# Substitutions in a minibinder against an AraC/XylS-type helix-turn-helix protein

The surface this binder covers is made of several short helices and the loops between them. One end is polar, rich in serines and charged side chains. Toward the other, isoleucine, valine and tyrosine offer places for nonpolar packing. It belongs to an HTH AraC/XylS-type domain-containing protein, and the 67-residue minibinder meets it mainly with its second helix.

Target sequence: MSTLYIKNMVCDRCKMAVSQTLQQVGLHPQKVELGEVSIEEDPSSVQLSTLRTALKELGFELLDDRRQQTIDHIKSALIRLVHYHDNQSSTNLSDYLSSELRQDYSALSKLFSEVEGKTIERYYIELRIERVKEFIRYDELTLTQIALRMNYSSVAYLSSQFKSVTGMTPSQFKGMKDNLRTSLDEL

Starting binder: MTEDERFARWLFEQYLRRFLRSARRAGLSPAEARRQFRLRLGDFLFQLPALEADRRENGPRPPDEYF

This is the structural model for those sequences.
Amino acid sequence: MSTLYIKNMVCDRCKMAVSQTLQQVGLHPQKVELGEVSIEEDPSSVQLSTLRTALKELGFELLDDRRQQTIDHIKSALIRLVHYHDNQSSTNLSDYLSSELRQDYSALSKLFSEVEGKTIERYYIELRIERVKEFIRYDELTLTQIALRMNYSSVAYLSSQFKSVTGMTPSQFKGMKDNLRTSLDEL
Amino acid sequence: MTEDERFARWLFEQYLRRFLRSARRAGLSPAEARRQFRLRLGDFLFQLPALEADRRENGPRPPDEYF
């Protein structure tokens, strides 16, 4: 039983591609989450080399550094919070991450800022705003409904933070073409 | 001094206090503490307009909800 940490695995289509690649290498995925995969085997060095090459061709990266693995674990946990839980956790961000990674938040925060050059909190805000952009482009929810869905304290808060991140209001963003949307793999 | 200025000052003091406590617990070197402080100050300034807008519309929140 092994856990693999995979950079750039940030969407549901990515889960399918990674799972197929693992099977092609002869590995059996048990649990495939964004950025993290459990497999039944302890893969051989040949299997790992083959997997690393195959994943890289698809735009993914198999991590081989404990520190980088922790960073991507943090990122995957935050992506899960934003995308699958709709930010509905009853615990604050530090408690959520401490629980998910079983490490002190202070240690995670120090490591993340050293490696990424930005704070966990700033990264989380950027992820939430990317999700808001998706909701705006789907055009199925009002800004009030998006704020409630994303657990923002108010529309005023969401609008101001959206402008701080993107440089424009949500209304201005809705009036533009979708090509300004930031890919999650570029965060 | 305006209400926005009083709020920003109060909030900065809370943010600074939390940062200093966190840095002490983490045992940061002076160089690391300075680097972390610059990032945290940047985060504070980045978030401040949204927090001010929220306070103006919905009133002040319990202090622990800002962190």

Every structure here is computed, and every effect reflects a model's assessment of the predicted interface, with nothing measured. Each design is compared with its parent, the best design up to that point. Residues mentioned with numbers above 67 always belong to the target, and the rest to the binder.

## Design 1: Ala26Glu

Ala26, in the binder's first helix, only grazes the target's Ser106. Placed in the parent, Ala26Glu leaves predicted binding about where it was.

The glutamate hydrogen-bonds to Ser106, but the binder's Ser22 stops doing so, and Leu28 and Glu32 lose their contacts with the target's Lys110. Gain and loss may simply cancel. The starting design remains the parent.

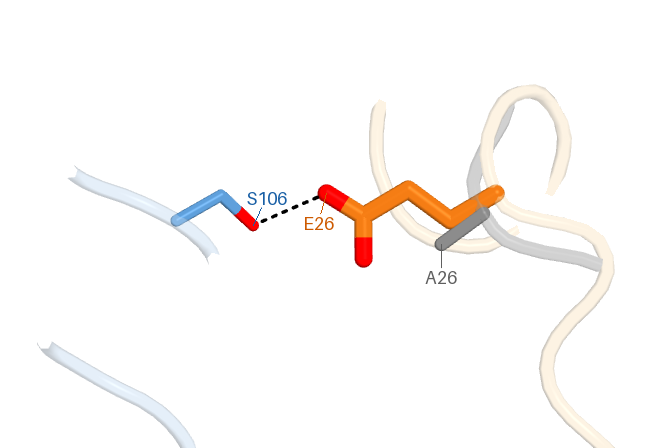
Ala26Glu beside the target's Ser106, with the old binder laid onto the new pose, the old side chain gray, the new one orange and target residues blue. Dashes in these pictures mark polar contacts in a single prediction; the text goes by what most predictions agree on, which may be fewer bonds.

## Design 2: Arg38Pro

Arg38 sits in the second helix and makes no lasting contact with the target. The Arg38Pro variant is predicted to bind less avidly than the parent.

The model cannot place it with confidence. Proline lacks a backbone NH and can bend a helix, so the effect may come through the binder's shape, perhaps depending on the surrounding sequence. The parent stays.

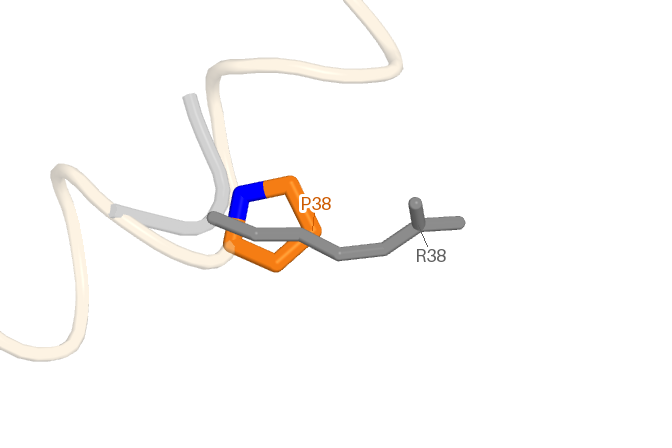
Arg38Pro laid onto the parent's pose, with no target residue near enough to draw.

## Design 3: Glu52Leu

Glu52, late in the second helix, also has no regular partner on the target. In predicted binding, the advantage goes to the Glu52Leu variant.

Leucine finds no partner either, and a few contacts elsewhere disappear, including the salt bridge from Glu32 to the target's Lys110. The contacts do not explain the gain, though leucine might steady the binder's own fold. This design becomes the parent.

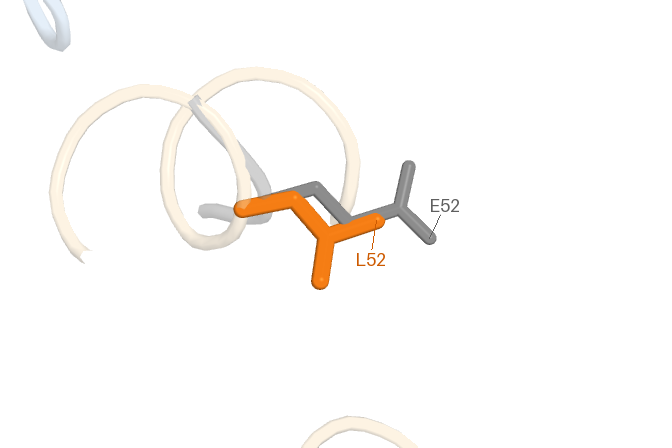
Glu52Leu, with no target residue within drawing range.

## Design 4: Asp54Pro and Arg61Leu

Asp54, in the second helix, hydrogen-bonds to the target's Ser154 and rests against Tyr157. Arg61, in the tail that follows, lies against Ser153 and bonds to its backbone. Introduced together, the substitutions produce a large loss in predicted binding.

No reliable pose emerges. Neither new side chain can make those hydrogen bonds, and proline may also distort the helix, but the causes cannot be separated. Both are dropped.

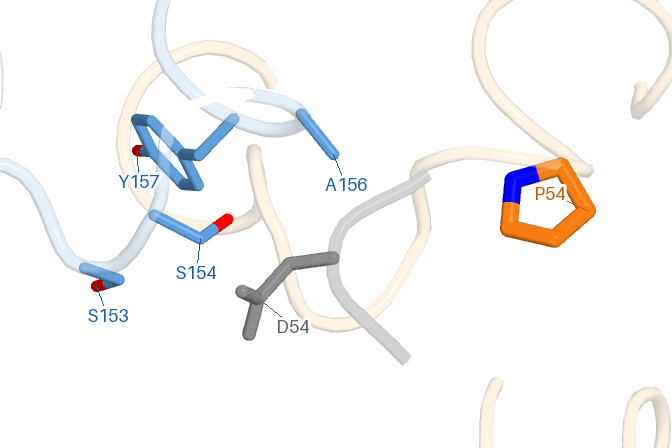
Asp54Pro laid onto the parent's pose, near the target's Ser153, Ser154, Ala156 and Tyr157.

## Design 5: Arg40Leu, Gln47Glu and Leu51Phe

All three positions are on the second helix. Arg40 hydrogen-bonds to the target's Ser109 and pairs with Glu121, Gln47 leans on Ile125, and Leu51 on Tyr157. The set shifts predicted binding sharply in the unfavorable direction.

The placement of the binder becomes uncertain. Losing the arginine's polar contacts is one plausible cause, and putting a charge beside nonpolar Ile125 is another. The parent is unchanged.

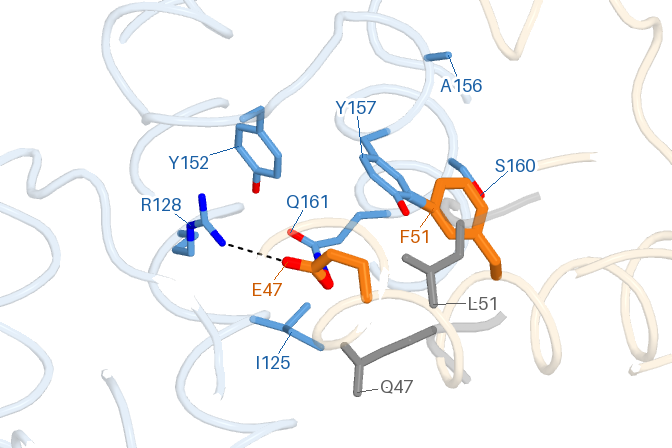
Gln47Glu and Leu51Phe among target residues including Ile125, Arg128, Tyr157 and Gln161.

## Design 6: Arg40Met

Here only Arg40 changes, the binder's link to the target's Ser109 and Glu121. The Arg40Met variant is expected to bind far less avidly than the parent.

Again there is no dependable pose. Methionine keeps much of arginine's length but has neither its charge nor its hydrogen-bond donors, which suggests that the polar tip is what counts. Losing that tip could be enough to account for design 5 as well. Arg40 is kept.

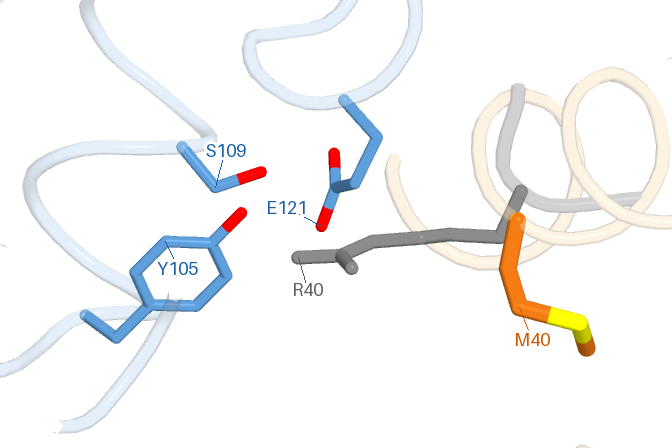
Arg40Met laid onto the parent's pose, with the target's Tyr105, Ser109 and Glu121.

## Design 7: Arg25His, Leu39Val and Phe46Tyr

Arg25, in the first helix, brushes the target's Asp104. In the second, Leu39 just reaches Ser113 and Thr119, while Phe46 nestles among Arg122, Ile125, Ser164 and Val165. Compared for predicted binding, the parent holds a wide advantage.

The variant cannot be docked convincingly. Phe46 has the most to lose, and a tyrosine hydroxyl may fit its partly nonpolar pocket poorly, but the other substitutions could contribute. None is carried forward.

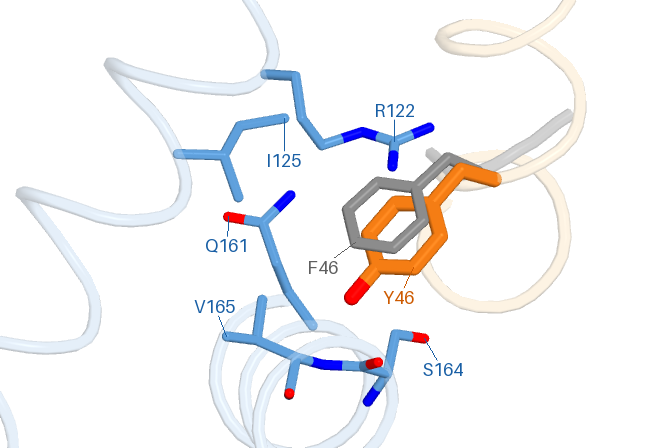
Phe46Tyr laid onto the parent's pose, amid the target's Arg122, Ile125, Gln161, Ser164 and Val165.

## Design 8: Pro49Asn, Asp54Asn and Arg61His

The backbone of Pro49, in the second helix, hydrogen-bonds to the target's Ser160. Asp54 contacts Ser154 and Tyr157, and Arg61 contacts Ser153. Together, these substitutions bring a steep fall in predicted binding.

The model settles on no trustworthy pose. All the replacements can hydrogen-bond, so polarity alone seems insufficient here. Proline's rigidity, aspartate's charge or arginine's reach may each matter. The parent stands.

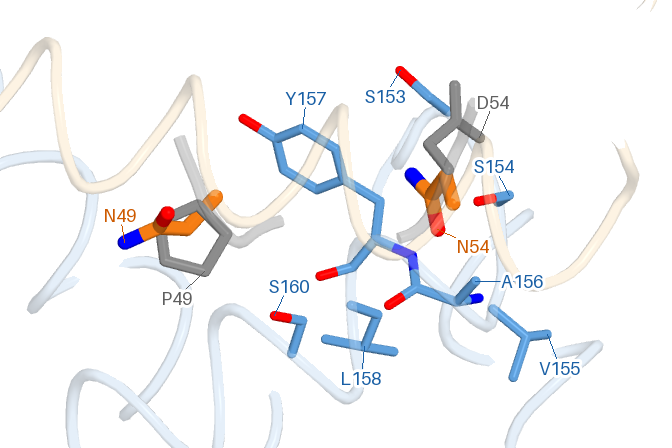
Asp54Asn and Pro49Asn laid onto the parent's pose, beside target residues including Ser153, Ser154, Tyr157 and Ser160.

## Design 9: Ala26Glu, Leu28Tyr and Leu39Ile

In this parent, Ala26 rests on the target's Ser106. Leu28, in the loop between the helices, has no persistent contact, and Leu39 skims Ser113 and Thr119. The combination shifts predicted binding favorably.

Glu26 bonds to Ser106 and lies against Ala107 and Lys110, though close to the like-charged Asp104. Tyr28 settles on Lys110, and Ile39 fits against Ser113, Gly117 and Lys118. Glu32 regains its salt bridge to Lys110, while Arg40 loses its own to Glu121.

Broader packing probably explains the gain, as an aromatic ring suits lysine's hydrocarbon stem and glycine leaves room for a branched neighbor. Ala26Glu was neutral alone in an earlier parent, but no single substitution can be credited. All three enter the new parent.

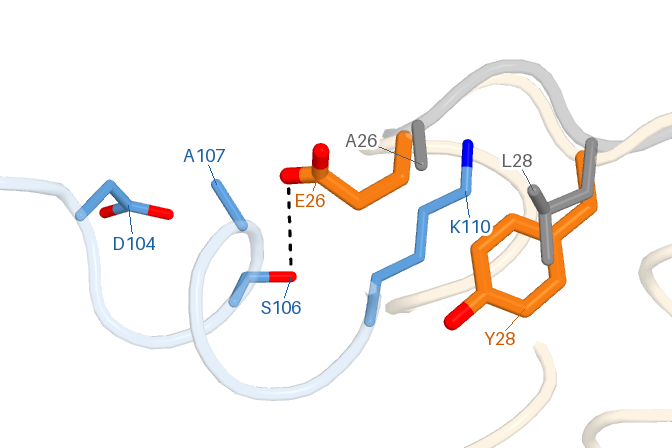
Ala26Glu and Leu28Tyr near the target's Asp104, Ser106, Ala107 and Lys110, with the old binder laid onto the new pose.

## Design 10: Glu32Tyr, Asp43Gly and Leu51Ile

Along the second helix, Glu32 pairs with the target's Lys110 but sits near the acidic Glu114. Asp43 hydrogen-bonds to Thr119 and forms a salt bridge with Arg122, and Leu51 lightly touches Tyr157. This variant is predicted to bind much less avidly than the parent.

Its pose is too uncertain to read. Glycine removes a central polar side chain and tends to loosen helices, making Asp43Gly a reasonable suspect, though it is not isolated. The set is discarded.

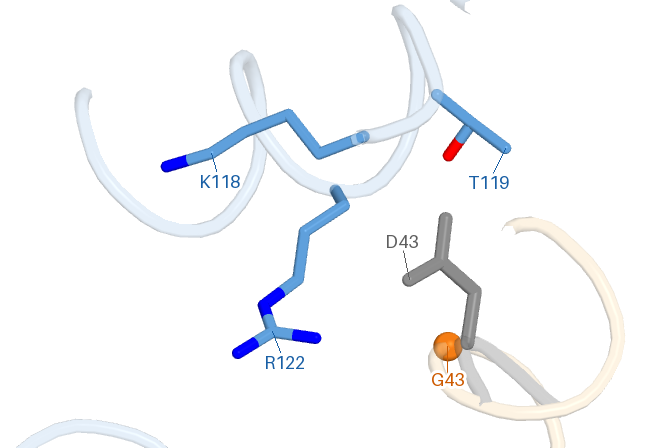
Asp43Gly laid onto the parent's pose, facing the target's Lys118, Thr119 and Arg122.

## Design 11: Glu26Gln

Glu26 bonds to the target's Ser106 and lies along Ala107 and Lys110, with Asp104 nearby. Between Glu26Gln and the parent, predicted binding is essentially a tie.

Glutamine bonds to the Ser106 backbone and still lies against Ser106 and Lys110, and the binder's Arg25 gains a hydrogen bond to Ser106. Removing the like-charge pairing with Asp104 brings no clear benefit, so charge seems to matter little at this position. Glu26 stays.

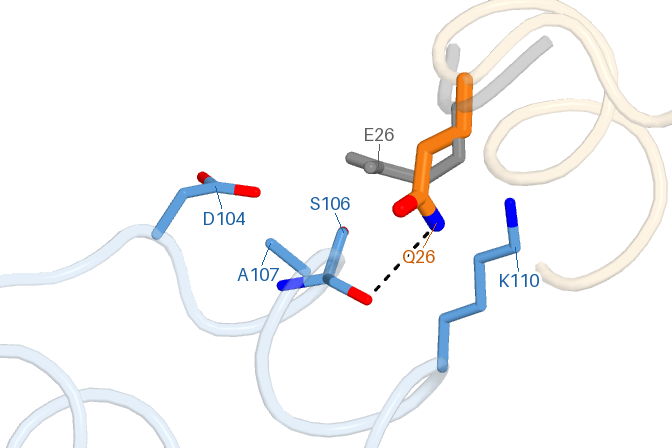
Glu26Gln with the target's Asp104, Ser106, Ala107 and Lys110.

## Design 12: Glu32Phe

Glu32 lies by two oppositely charged target residues, attracted to Lys110 and close to Glu114. Introduced into the parent, Glu32Phe produces a loss in predicted binding.

The ring lies against both, but the salt bridge is gone. So are the binder's links from Arg25 to Asp104, Glu26 to Ser106, and Gln36 to the Lys110 backbone. A bulky nonpolar group probably suits this charged patch poorly and unsettles its neighbors. Glu32 is retained.

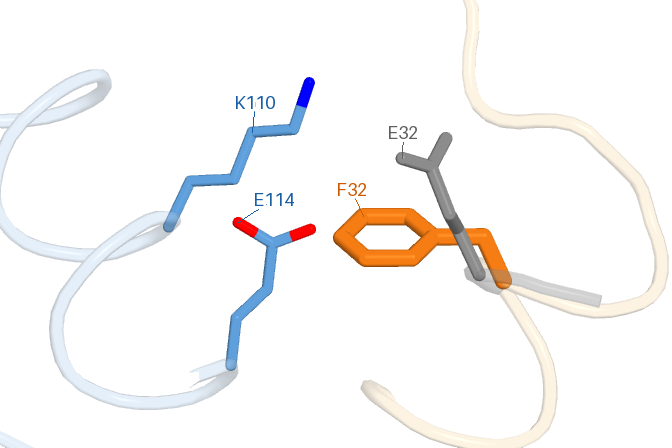
Glu32Phe against the target's Lys110 and Glu114.

## Design 13: Leu51Trp

Leu51 makes only glancing contact with the target's Tyr157. Placed in the parent, Leu51Trp shifts predicted binding strongly in the favorable direction.

Tryptophan, too, only brushes Tyr157, so direct contact does not explain the size of the change. Farther up the helix, Arg40 recovers its salt bridge with Glu121 and rests on Thr119, while Asp43 loses its hold on Arg122. The large ring may help seat the helix or support the binder's fold. This design is the new parent.

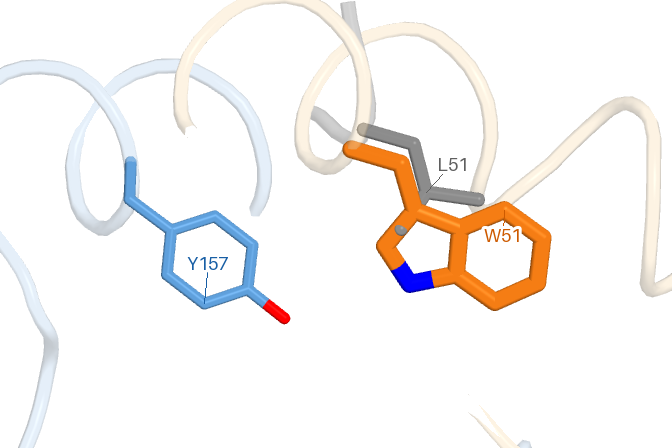
Leu51Trp next to the target's Tyr157.

## Design 14: Arg40Ala, Ala50Phe and Trp51Leu

Arg40 now engages the target's Ser109, Thr119 and Glu121. Ala50, in the same helix, sits snugly against Tyr157 and Gln161, and Trp51 grazes Tyr157. The variant is expected to bind far less avidly than the parent.

It has no credible pose. It gives up the arginine and the tryptophan, both favored in single comparisons, so phenylalanine's own effect is unknown, though it could crowd the space alanine fills. The parent is kept.

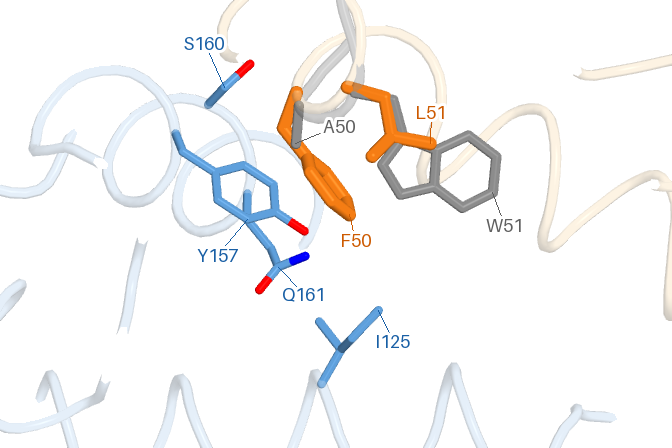
Ala50Phe and Trp51Leu laid onto the parent's pose, near the target's Ile125, Tyr157, Ser160 and Gln161.

## Design 15: Arg38Pro and Glu65Leu

Neither Arg38, in the second helix, nor Glu65, in the tail, keeps contact with the target. Set against the parent, this pair has the advantage in predicted binding.

The new residues also stay off the target, but the binder's Tyr66 now lies against Asn92, Leu93 and Ser94, while Glu26 leaves Lys110. Recruiting the tail is a likely source of the gain. Arg38Pro alone was unfavorable in design 2, so its effect either depends on context or is outweighed here. Both substitutions are carried forward.

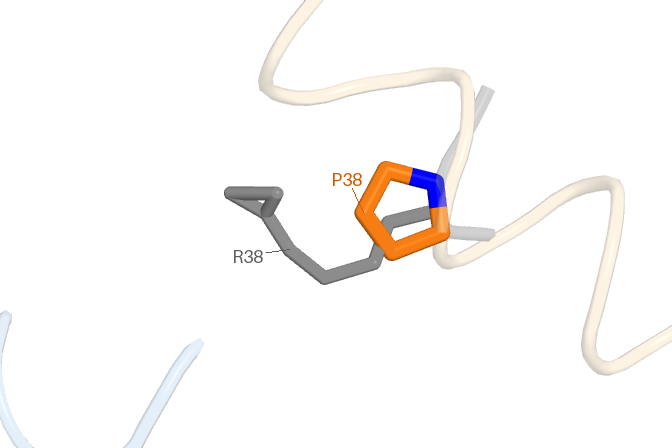
Arg38Pro with the old binder laid onto the new pose and no target residue close enough to show.

## The final design

Design 15 is the best overall, with a confidently modelled interface and predicted binding far better than at the start. It carries Ala26Glu, Leu28Tyr, Arg38Pro, Leu39Ile, Leu51Trp, Glu52Leu and Glu65Leu.

Final binder: MTEDERFARWLFEQYLRRFLRSARREGYSPAEARRQFPIRLGDFLFQLPAWLADRRENGPRPPDLYF

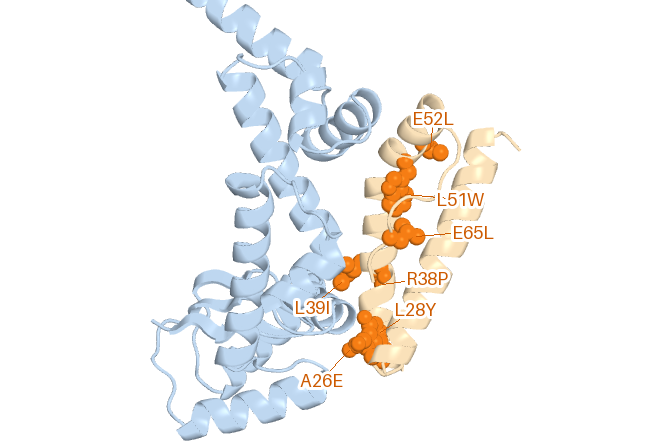
The whole final complex, with the target pale blue, the binder pale orange and the side chains that differ from the start as orange spheres.

## What this target wants from a binder

The predictions favor a second helix that matches the surface from its polar end to its nonpolar one. The clearest preferences come from single substitutions: arginine at binder position 40, facing the target's Ser109 and Glu121; glutamate over phenylalanine at 32, by Lys110; and tryptophan over leucine at 51, which packs against Tyr157 in the final model. Leucine is favored at 52 despite making no contact, and 26 accepts glutamate or glutamine.

Other support is less direct. The better designs keep polar Gln36 by the target's Ser113, Asp43 on Thr119, Phe46 against Ile125 and Val165, and Pro49, a small Ala50 and Asp54 along the stretch from Ser153 to Gln161. Added packing from Tyr28, Ile39 and Tyr66 accompanies predicted gains.

The predictions argue against nonpolar replacements for Arg40, bulky rings at 32, and changing several established contacts at once. They also counsel caution with proline or glycine in the second helix, although Pro38 shows that a substitution disfavored alone can belong to a better design in another setting.